# Tuning an antibody against a bacterial ubiquitin-like domain

The target is a ubiquitin-like domain-containing protein from Lachnoclostridium sp. An196, and the sequence used here may cover just one domain of it. The site spans strands, helical patches and loops, mixing hydrophobic side chains with many acidic ones.

The binder is an antibody Fv, and each variant is compared with the best design so far, called the reference. All structures and binding effects here are model predictions, so experiments might show something different.

Target sequence: MDEKMMQRTERGIEMILAEIDVPAMGSKYDVRLDENTPVAQILEELGSFLIPGKEEQNLWLCSYDYERILPFDRTLWQTGIGDGARLLLV

Starting antibody: VH: QVQLQQSGAELMNPGASVKISCKSTGYTSKLSIVEWVKQRPGHGLEWMGEILPQFSFVNHNEKFKGKAIFTADASSNTAYMELSSLTSEDSAVYYCARKVAEDFYITTYWGQGTLVTVSA VL: DVLMTQTPLSLPVSLGDQASISCRSSQTFVRSNGNNRLEWYLQKPGQSPKLLIYKVSNRASGVPDRVSGSGSGTDFTLKISRVEAEDLGVYYCFQMLNFTPTFGGGTKLEIK

Predicted complex (target, then binder):
Amino acid sequence: MDEKMMQRTERGIEMILAEIDVPAMGSKYDVRLDENTPVAQILEELGSFLIPGKEEQNLWLCSYDYERILPFDRTLWQTGIGDGARLLLV
Amino acid sequence: QVQLQQSGAELMNPGASVKISCKSTGYTSKLSIVEWVKQRPGHGLEWMGEILPQFSFVNHNEKFKGKAIFTADASSNTAYMELSSLTSEDSAVYYCARKVAEDFYITTYWGQGTLVTVSA
Amino acid sequence: DVLMTQTPLSLPVSLGDQASISCRSSQTFVRSNGNNRLEWYLQKPGQSPKLLIYKVSNRASGVPDRVSGSGSGTDFTLKISRVEAEDLGVYYCFQMLNFTPTFGGGTKLEIK
Repeated sequence: MDEKMMQRTERGIEMILAEIDVPAMGSKYDVRLDENTPVAQILEELGSFLIPGKEEQNLWLCSYDYERILPFDRTLWQTGIGDGARLLLV
Repeated sequence: QVQLQQSGAELMNPGASVKISCKSTGYTSKLSIVEWVKQRPGHGLEWMGEILPQFSFVNHNEKFKGKAIFTADASSNTAYMELSSLTSEDSAVYYCARKVAEDFYITTYWGQGTLVTVSA
Repeated sequence: DVLMTQTPLSLPVSLGDQASISCRSSQTFVRSNGNNRLEWYLQKPGQSPKLLIYKVSNRASGVPDRVSGSGSGTDFTLKISRVEAEDLGVYYCFQMLNFTPTFGGGTKLEIK
């Protein structure tokens, strides 16, 4: 776990629990995310963590609840994503 | 082998609306994103937004929010873009594109473009 | 918003020359992995754009070795080691990072 992840976990109240549907792995994962992290950074971390060996691929993060592809330049908080979010990684 | 076929050119009156289609044929992933790009005559390329057709999840360039609406029919492998309240600034060629990940590289398939001309 | 500035706007060359096209962003592309989602496209007259380079330096399918990309931070470069007639057209850089995806203004590669 890198230092950023550990810092975010230690803050607790800024972490959300999200269910991430990952069709490439055929599974859904419960993941703690820092709501103040930009989507682009989340994608890099999730791709590395959940889909190892596919780092060359472009990835998008979507919200089932809002029915939207999340903009890369916004944090989860800025997009309205909160605790209990249902997300899709494609 | 993969092709994106767009609907034909449109000549439109100001204030009207137009809907452009983008049909994918050949082998395509149902989870690939369709992107929309505008090119005015004598100008460069401008990213308008994108849609994930399987779920109709969208993301807009804020510049085109309210101007362009993206929809899709996943069963027919067709994405759509509707432009509203047309003005002469909407006169352009509009492209759809899909990025397809291969095992060791990425490629992009582009539609042939749809010319929209809005009369003065 | 990120502004992608391409230079030069027009690049006249002779066949066989080396060509170098610059793309500069108004903001730094900062990624922990060192790979930025910066792409290069070529649009030939009357045709749709074609992807040449993705993630700064990776060639797309069918792109010859004489075409290469490099760069980091705010400065990115596309190079063509030996220009051929098929290379003529307008080149665009494109970013898909922490910002709304944005094309550069384009660089026309043309014969003197």

Residues are numbered sequentially along each chain, not by an antibody numbering scheme.

## 1. Light-chain F99Y

Light-chain F99, in CDR-L3, only grazes target D73. Is F99Y a gain or a loss for binding?

The prediction is a gain. The tyrosine packs against D73 and light-chain R37 meets target F72, although light-chain N33 loses its hydrogen bond to target E44. A ring with a polar tip may be a better neighbor for aspartate. This variant becomes the reference.

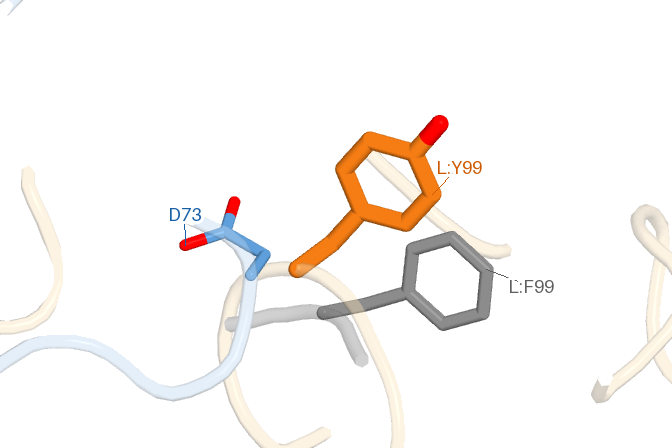
Light-chain F99Y beside target D73, with the old side chain in gray, the new one in orange and the target in blue. Each close-up shows one of several predicted models, with close polar atoms joined by dashes; the text counts only contacts that most of the models share.

## 2. Heavy-chain L52Y

Heavy-chain L52, in CDR-H2, rests against target I69. Does L52Y make the antibody stick better?

No, predicted binding is far worse, and no reliable pose emerges. Tyrosine is probably too bulky or too polar for this hydrophobic spot, so leucine stays.

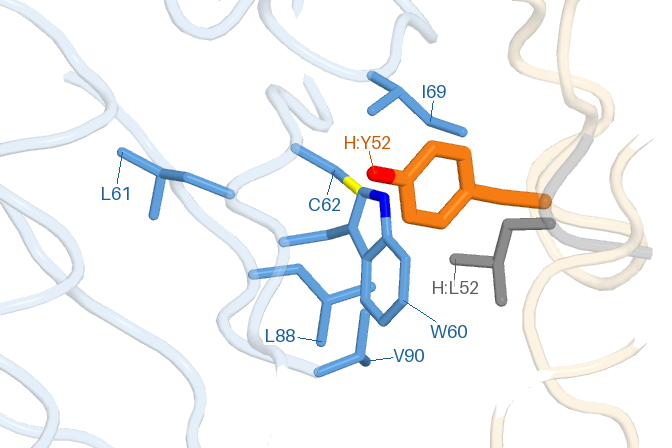
Heavy-chain L52Y laid onto the reference pose, with target W60, L61, C62, I69, L88 and V90.

## 3. Heavy-chain F57L

Heavy-chain F57, also in CDR-H2, lies against target C62, Y64, E67 and R68. True or false: F57L would outperform the reference.

False, it is predicted to fall far short, and the complex cannot be placed with confidence. Leucine keeps the hydrophobicity but lacks the broad, flat ring, which suggests that shape matters here.

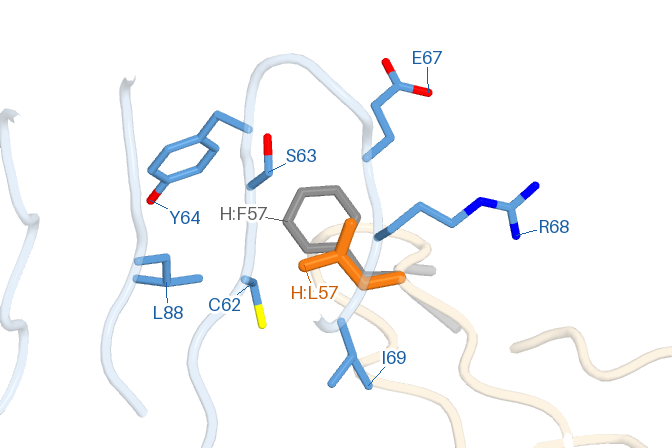
Heavy-chain F57L laid onto the reference pose, with target C62, Y64, E67, R68 and their neighbors.

## 4. Light-chain N98T

Light-chain N98, in CDR-L3, makes only glancing contact with target D73. Is N98T likely to gain or lose affinity?

It is expected to lose a great deal. The threonine merely brushes target F72 and D73. Light-chain Y99 gains packing on target P71 and a backbone hydrogen bond to D73, while heavy-chain E50 loses its hydrogen bond to target W60. These mixed changes do not readily explain so large a drop, and N98 stays.

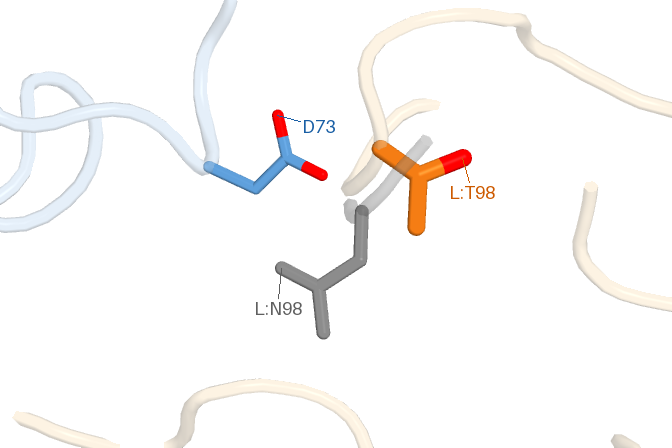
Light-chain N98T near target D73, with the old binder laid onto the new pose.

## 5. Heavy-chain F104L

Heavy-chain F104, in CDR-H3, hardly reaches target E56. Would you call F104L a gain or a loss?

Seemingly neither, as the prediction is a wash. Leucine makes no lasting contact with the target, and the ring was probably contributing little. The reference is unchanged.

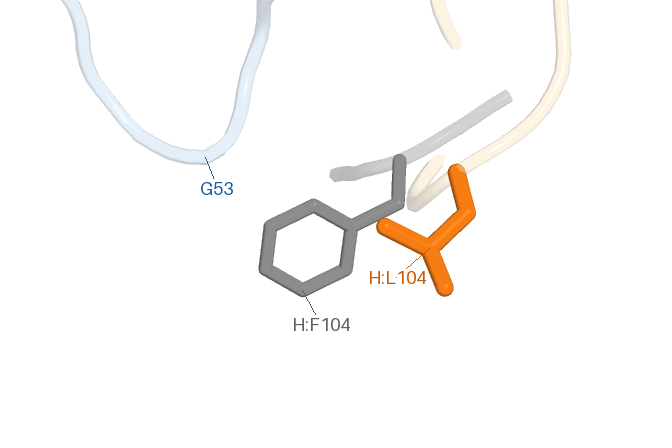
Heavy-chain F104L, shown with target G53.

## 6. Heavy-chain F57K/light-chain K55T

Heavy-chain F57 covers the target patch around C62 and Y64, while light-chain K55, in CDR-L2, hydrogen-bonds to the backbone of target E55. Does this pair of mutations improve binding?

No, modelled binding is much worse, with no trustworthy pose. Since F57L fared badly alone, losing the ring could be enough, but the effect of K55T cannot be separated out. Neither mutation is kept.

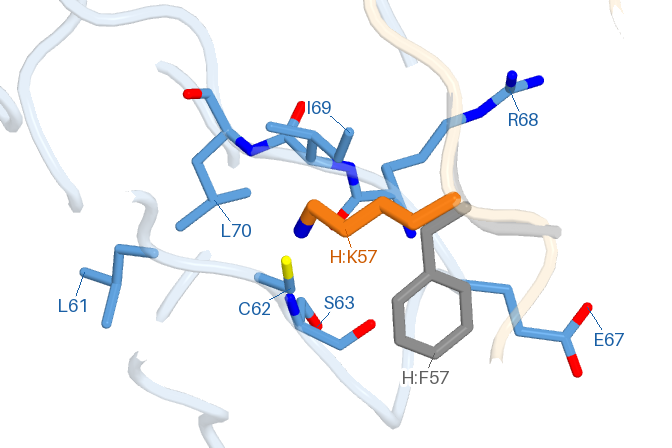
Heavy-chain F57K laid onto the reference pose, with target C62, S63, E67, R68 and their neighbors.

## 7. Heavy-chain I51T

Heavy-chain I51, in CDR-H2, just skims target I69. True or false: I51T would beat the reference.

False, it is predicted to do far worse. Threonine skims I69 too, so the contacts offer no explanation. Isoleucine may support the loop from within the antibody, a job that a smaller, polar side chain would do poorly.

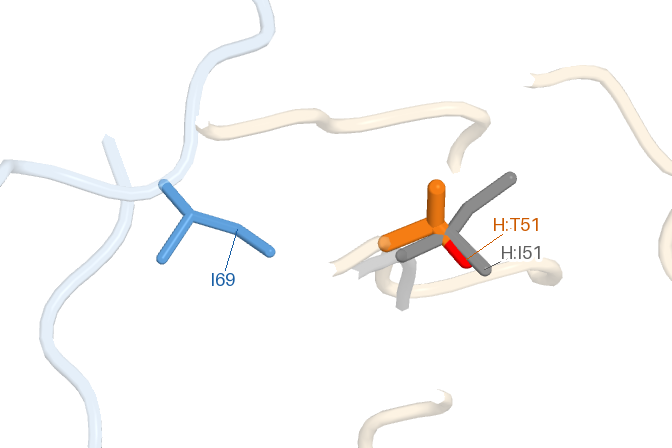
Heavy-chain I51T beside target I69.

## 8. Heavy-chain I51P

The reference still has heavy-chain I51, with its slight contact to target I69. Is affinity likely to rise or fall with I51P?

It is expected to fall sharply, and the pose becomes uncertain. Proline restricts the backbone and removes an amide hydrogen, so it too may disturb the structure that supports CDR-H2. Isoleucine stays.

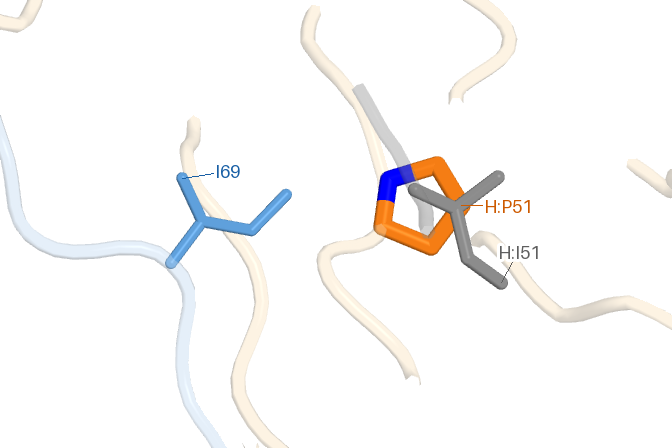
Heavy-chain I51P laid onto the reference pose, near target I69.

## 9. Heavy-chain F57T/light-chain R37K

Heavy-chain F57 packs against target C62, Y64, E67 and R68. Light-chain R37, in CDR-L1, hydrogen-bonds to the backbone of target L59 and leans on target F72. Do F57T and R37K add up to a gain or a loss?

The prediction is a large loss, with no dependable pose. Threonine probably leaves much of the ring's patch uncovered. Lysine keeps arginine's charge without its flat, hydrogen-bonding head, but its share of the loss is unknown. Both mutations are dropped.

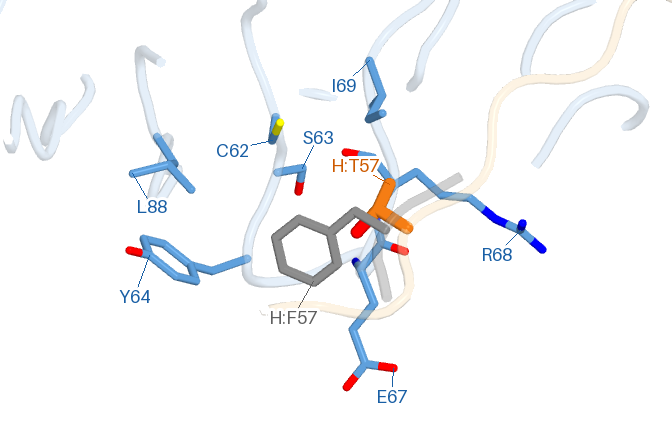
Heavy-chain F57T laid onto the reference pose, with target C62, Y64, E67, R68 and their neighbors.

## 10. Heavy-chain L31Y

Heavy-chain L31, in CDR-H1, sits against target P23 and V90. Does L31Y give a better grip on the target?

Yes, predicted binding improves. Tyrosine touches the same residues, so the gain may come from a better fit, as aromatic rings often stack well on proline. L31Y joins light-chain F99Y in the reference.

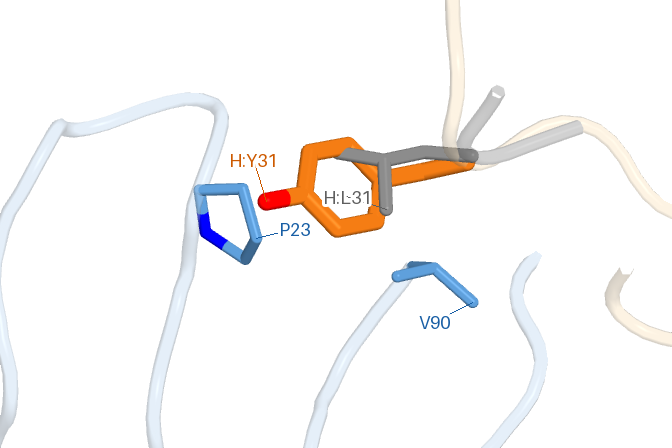
Heavy-chain L31Y with target P23 and V90.

## 11. Heavy-chain A101Q/light-chain M96T

Heavy-chain A101, in CDR-H3, packs against target Q57, and light-chain M96, in CDR-L3, against target F72. True or false: A101Q/M96T would outperform the reference.

True, according to the prediction. The glutamine hydrogen-bonds to the backbone of target G53 and E55 and packs on target K54 and E55, while the threonine keeps the F72 contact. Light-chain R31 and K55 form salt bridges with target E56 and E55, respectively. Heavy-chain I106 shifts from target Q57 to E55, and heavy-chain K99 leaves target N58.

A long, polar side chain plausibly suits this loop's exposed backbone, but neither mutation is tested alone. Both carry forward.

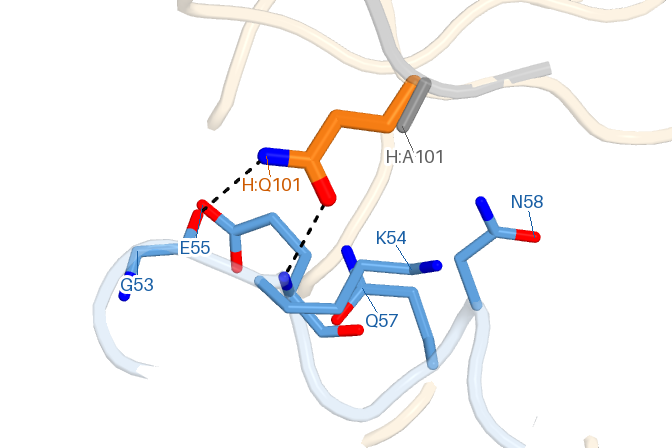
Heavy-chain A101Q with target G53, K54, E55, Q57 and N58.

## 12. Heavy-chain F57L/light-chain Y54W

Heavy-chain F57 still covers the patch around target C62 and Y64, and light-chain Y54, a framework residue, packs on target E55. Is F57L/Y54W likely to gain or lose affinity?

It is expected to lose heavily, and no convincing pose is found. F57L had a similar effect alone, so we learn little about the tryptophan except that it does not make up for the missing ring. The reference stands.

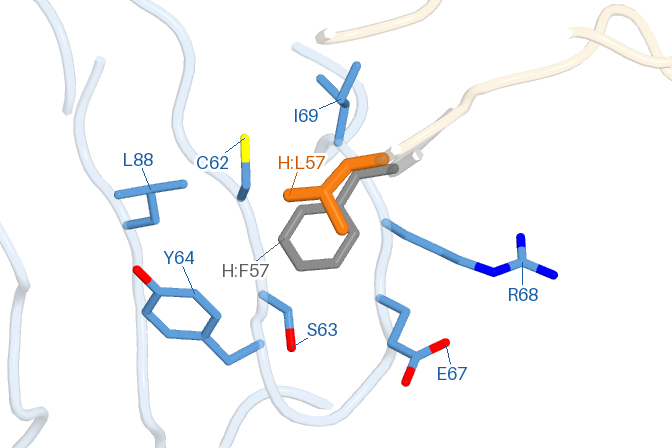
Heavy-chain F57L laid onto the reference pose, with target C62, Y64, E67, R68 and their neighbors.

## 13. Heavy-chain V58W/light-chain R31Y/N98K/Y99D

Heavy-chain V58, in CDR-H2, shares a backbone-to-backbone hydrogen bond with target I69. Light-chain R31, in CDR-L1, packs on target A40 and forms a salt bridge with target E56. Light-chain N98 grazes target F72 and D73, while light-chain Y99 packs on target P71 and makes a backbone hydrogen bond to D73. Are these four mutations together a gain or a loss?

The prediction is a gain. Heavy-chain W58 keeps the backbone bond and adds packing on target R68, and heavy-chain F57 reaches target L88. Light-chain Y31 packs on target P38, and light-chain K98 only brushes D73. Light-chain D99 retains the backbone bond but brings a negative charge close to D73. Heavy-chain E50 loses its hydrogen bond to target W60.

New aromatic packing against arginine and proline may outweigh the lost bonds and the repulsion, though no single mutation can take the credit. All four enter the reference.

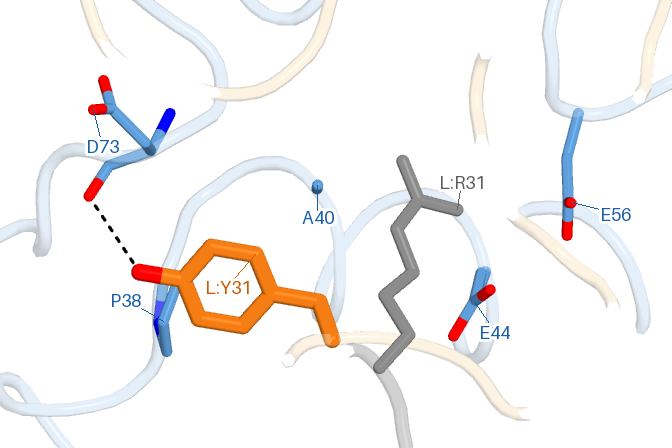
Light-chain R31Y with target P38, A40, E44, E56 and D73.

## 14. Heavy-chain F57S

Heavy-chain F57 now contacts target C62, Y64, E67, R68 and L88. Does F57S help the antibody hold on?

No, predicted binding is far weaker, and the pose is no longer reliable. Serine is probably much too small to cover this surface, so phenylalanine stays.

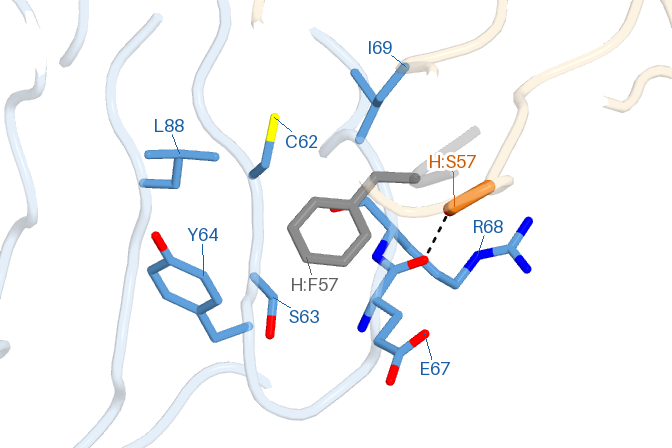
Heavy-chain F57S laid onto the reference pose, with target C62, Y64, E67, R68, L88 and their neighbors.

## 15. Light-chain T96L

In the current reference, light-chain T96 only lightly touches target F72. True or false: T96L would come out ahead.

False, the two are predicted to roughly tie. Leucine makes equally slight contact with F72, and light-chain R37 gains a hydrogen bond to the backbone of target E56 without a clear benefit. The position seems tolerant, and threonine stays.

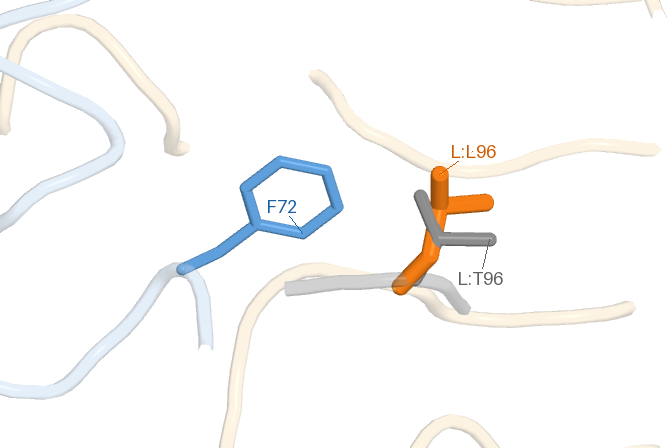
Light-chain T96L beside target F72.

## The final design

The best design is variant 13, which carries heavy-chain L31Y/V58W/A101Q and light-chain R31Y/M96T/N98K/F99D. Its modelled interface is confident, and it is predicted to bind far better than the starting antibody.

Final antibody: VH: QVQLQQSGAELMNPGASVKISCKSTGYTSKYSIVEWVKQRPGHGLEWMGEILPQFSFWNHNEKFKGKAIFTADASSNTAYMELSSLTSEDSAVYYCARKVQEDFYITTYWGQGTLVTVSA VL: DVLMTQTPLSLPVSLGDQASISCRSSQTFVYSNGNNRLEWYLQKPGQSPKLLIYKVSNRASGVPDRVSGSGSGTDFTLKISRVEAEDLGVYYCFQTLKDTPTFGGGTKLEIK

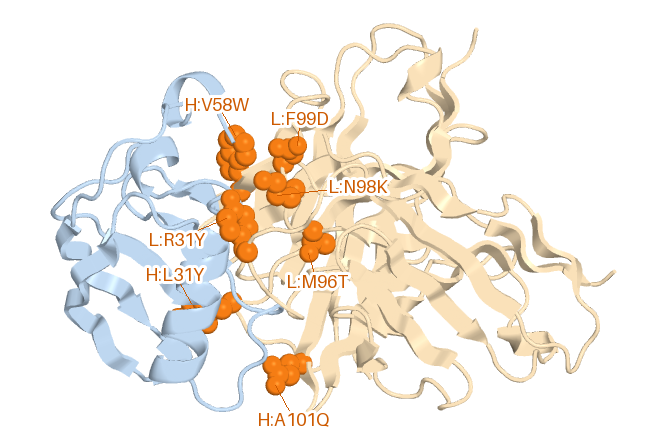
The final complex, with the target in pale blue, the antibody in pale orange and side chains that differ from the start as orange spheres.

## What this target wants from a binder

Above all, the predictions favor an intact CDR-H2 against the target's strands. Heavy-chain F57 appears to need its broad ring over target C62, Y64, E67, R68 and L88, although no other aromatic is tried there. Around it, heavy-chain F55 packs on target Y64 and L88, heavy-chain I33 covers target W60 and I69, and heavy-chain position 58 bonds to the I69 backbone.

Tyrosine is favored at heavy-chain 31, against target P23 and V90. With less certainty, since they arrive alongside other mutations, the predictions support heavy-chain W58 on target R68, light-chain Y31 on target P38 and heavy-chain Q101 along the target's G53 to E55 loop. Light-chain K55 supplies a positive partner for target E55.

Near target D73, light-chain 99 does better with tyrosine than with phenylalanine, while the final aspartate may simply be tolerated. Light-chain 96 and heavy-chain 104 seem forgiving of the swaps tried.

The predictions argue against giving up the ring at heavy-chain 57, and against tyrosine at heavy-chain 52, threonine or proline at heavy-chain 51, and threonine at light-chain 98. Those last two positions hardly touch the target, so a slight contact does not mean a residue is safe to change.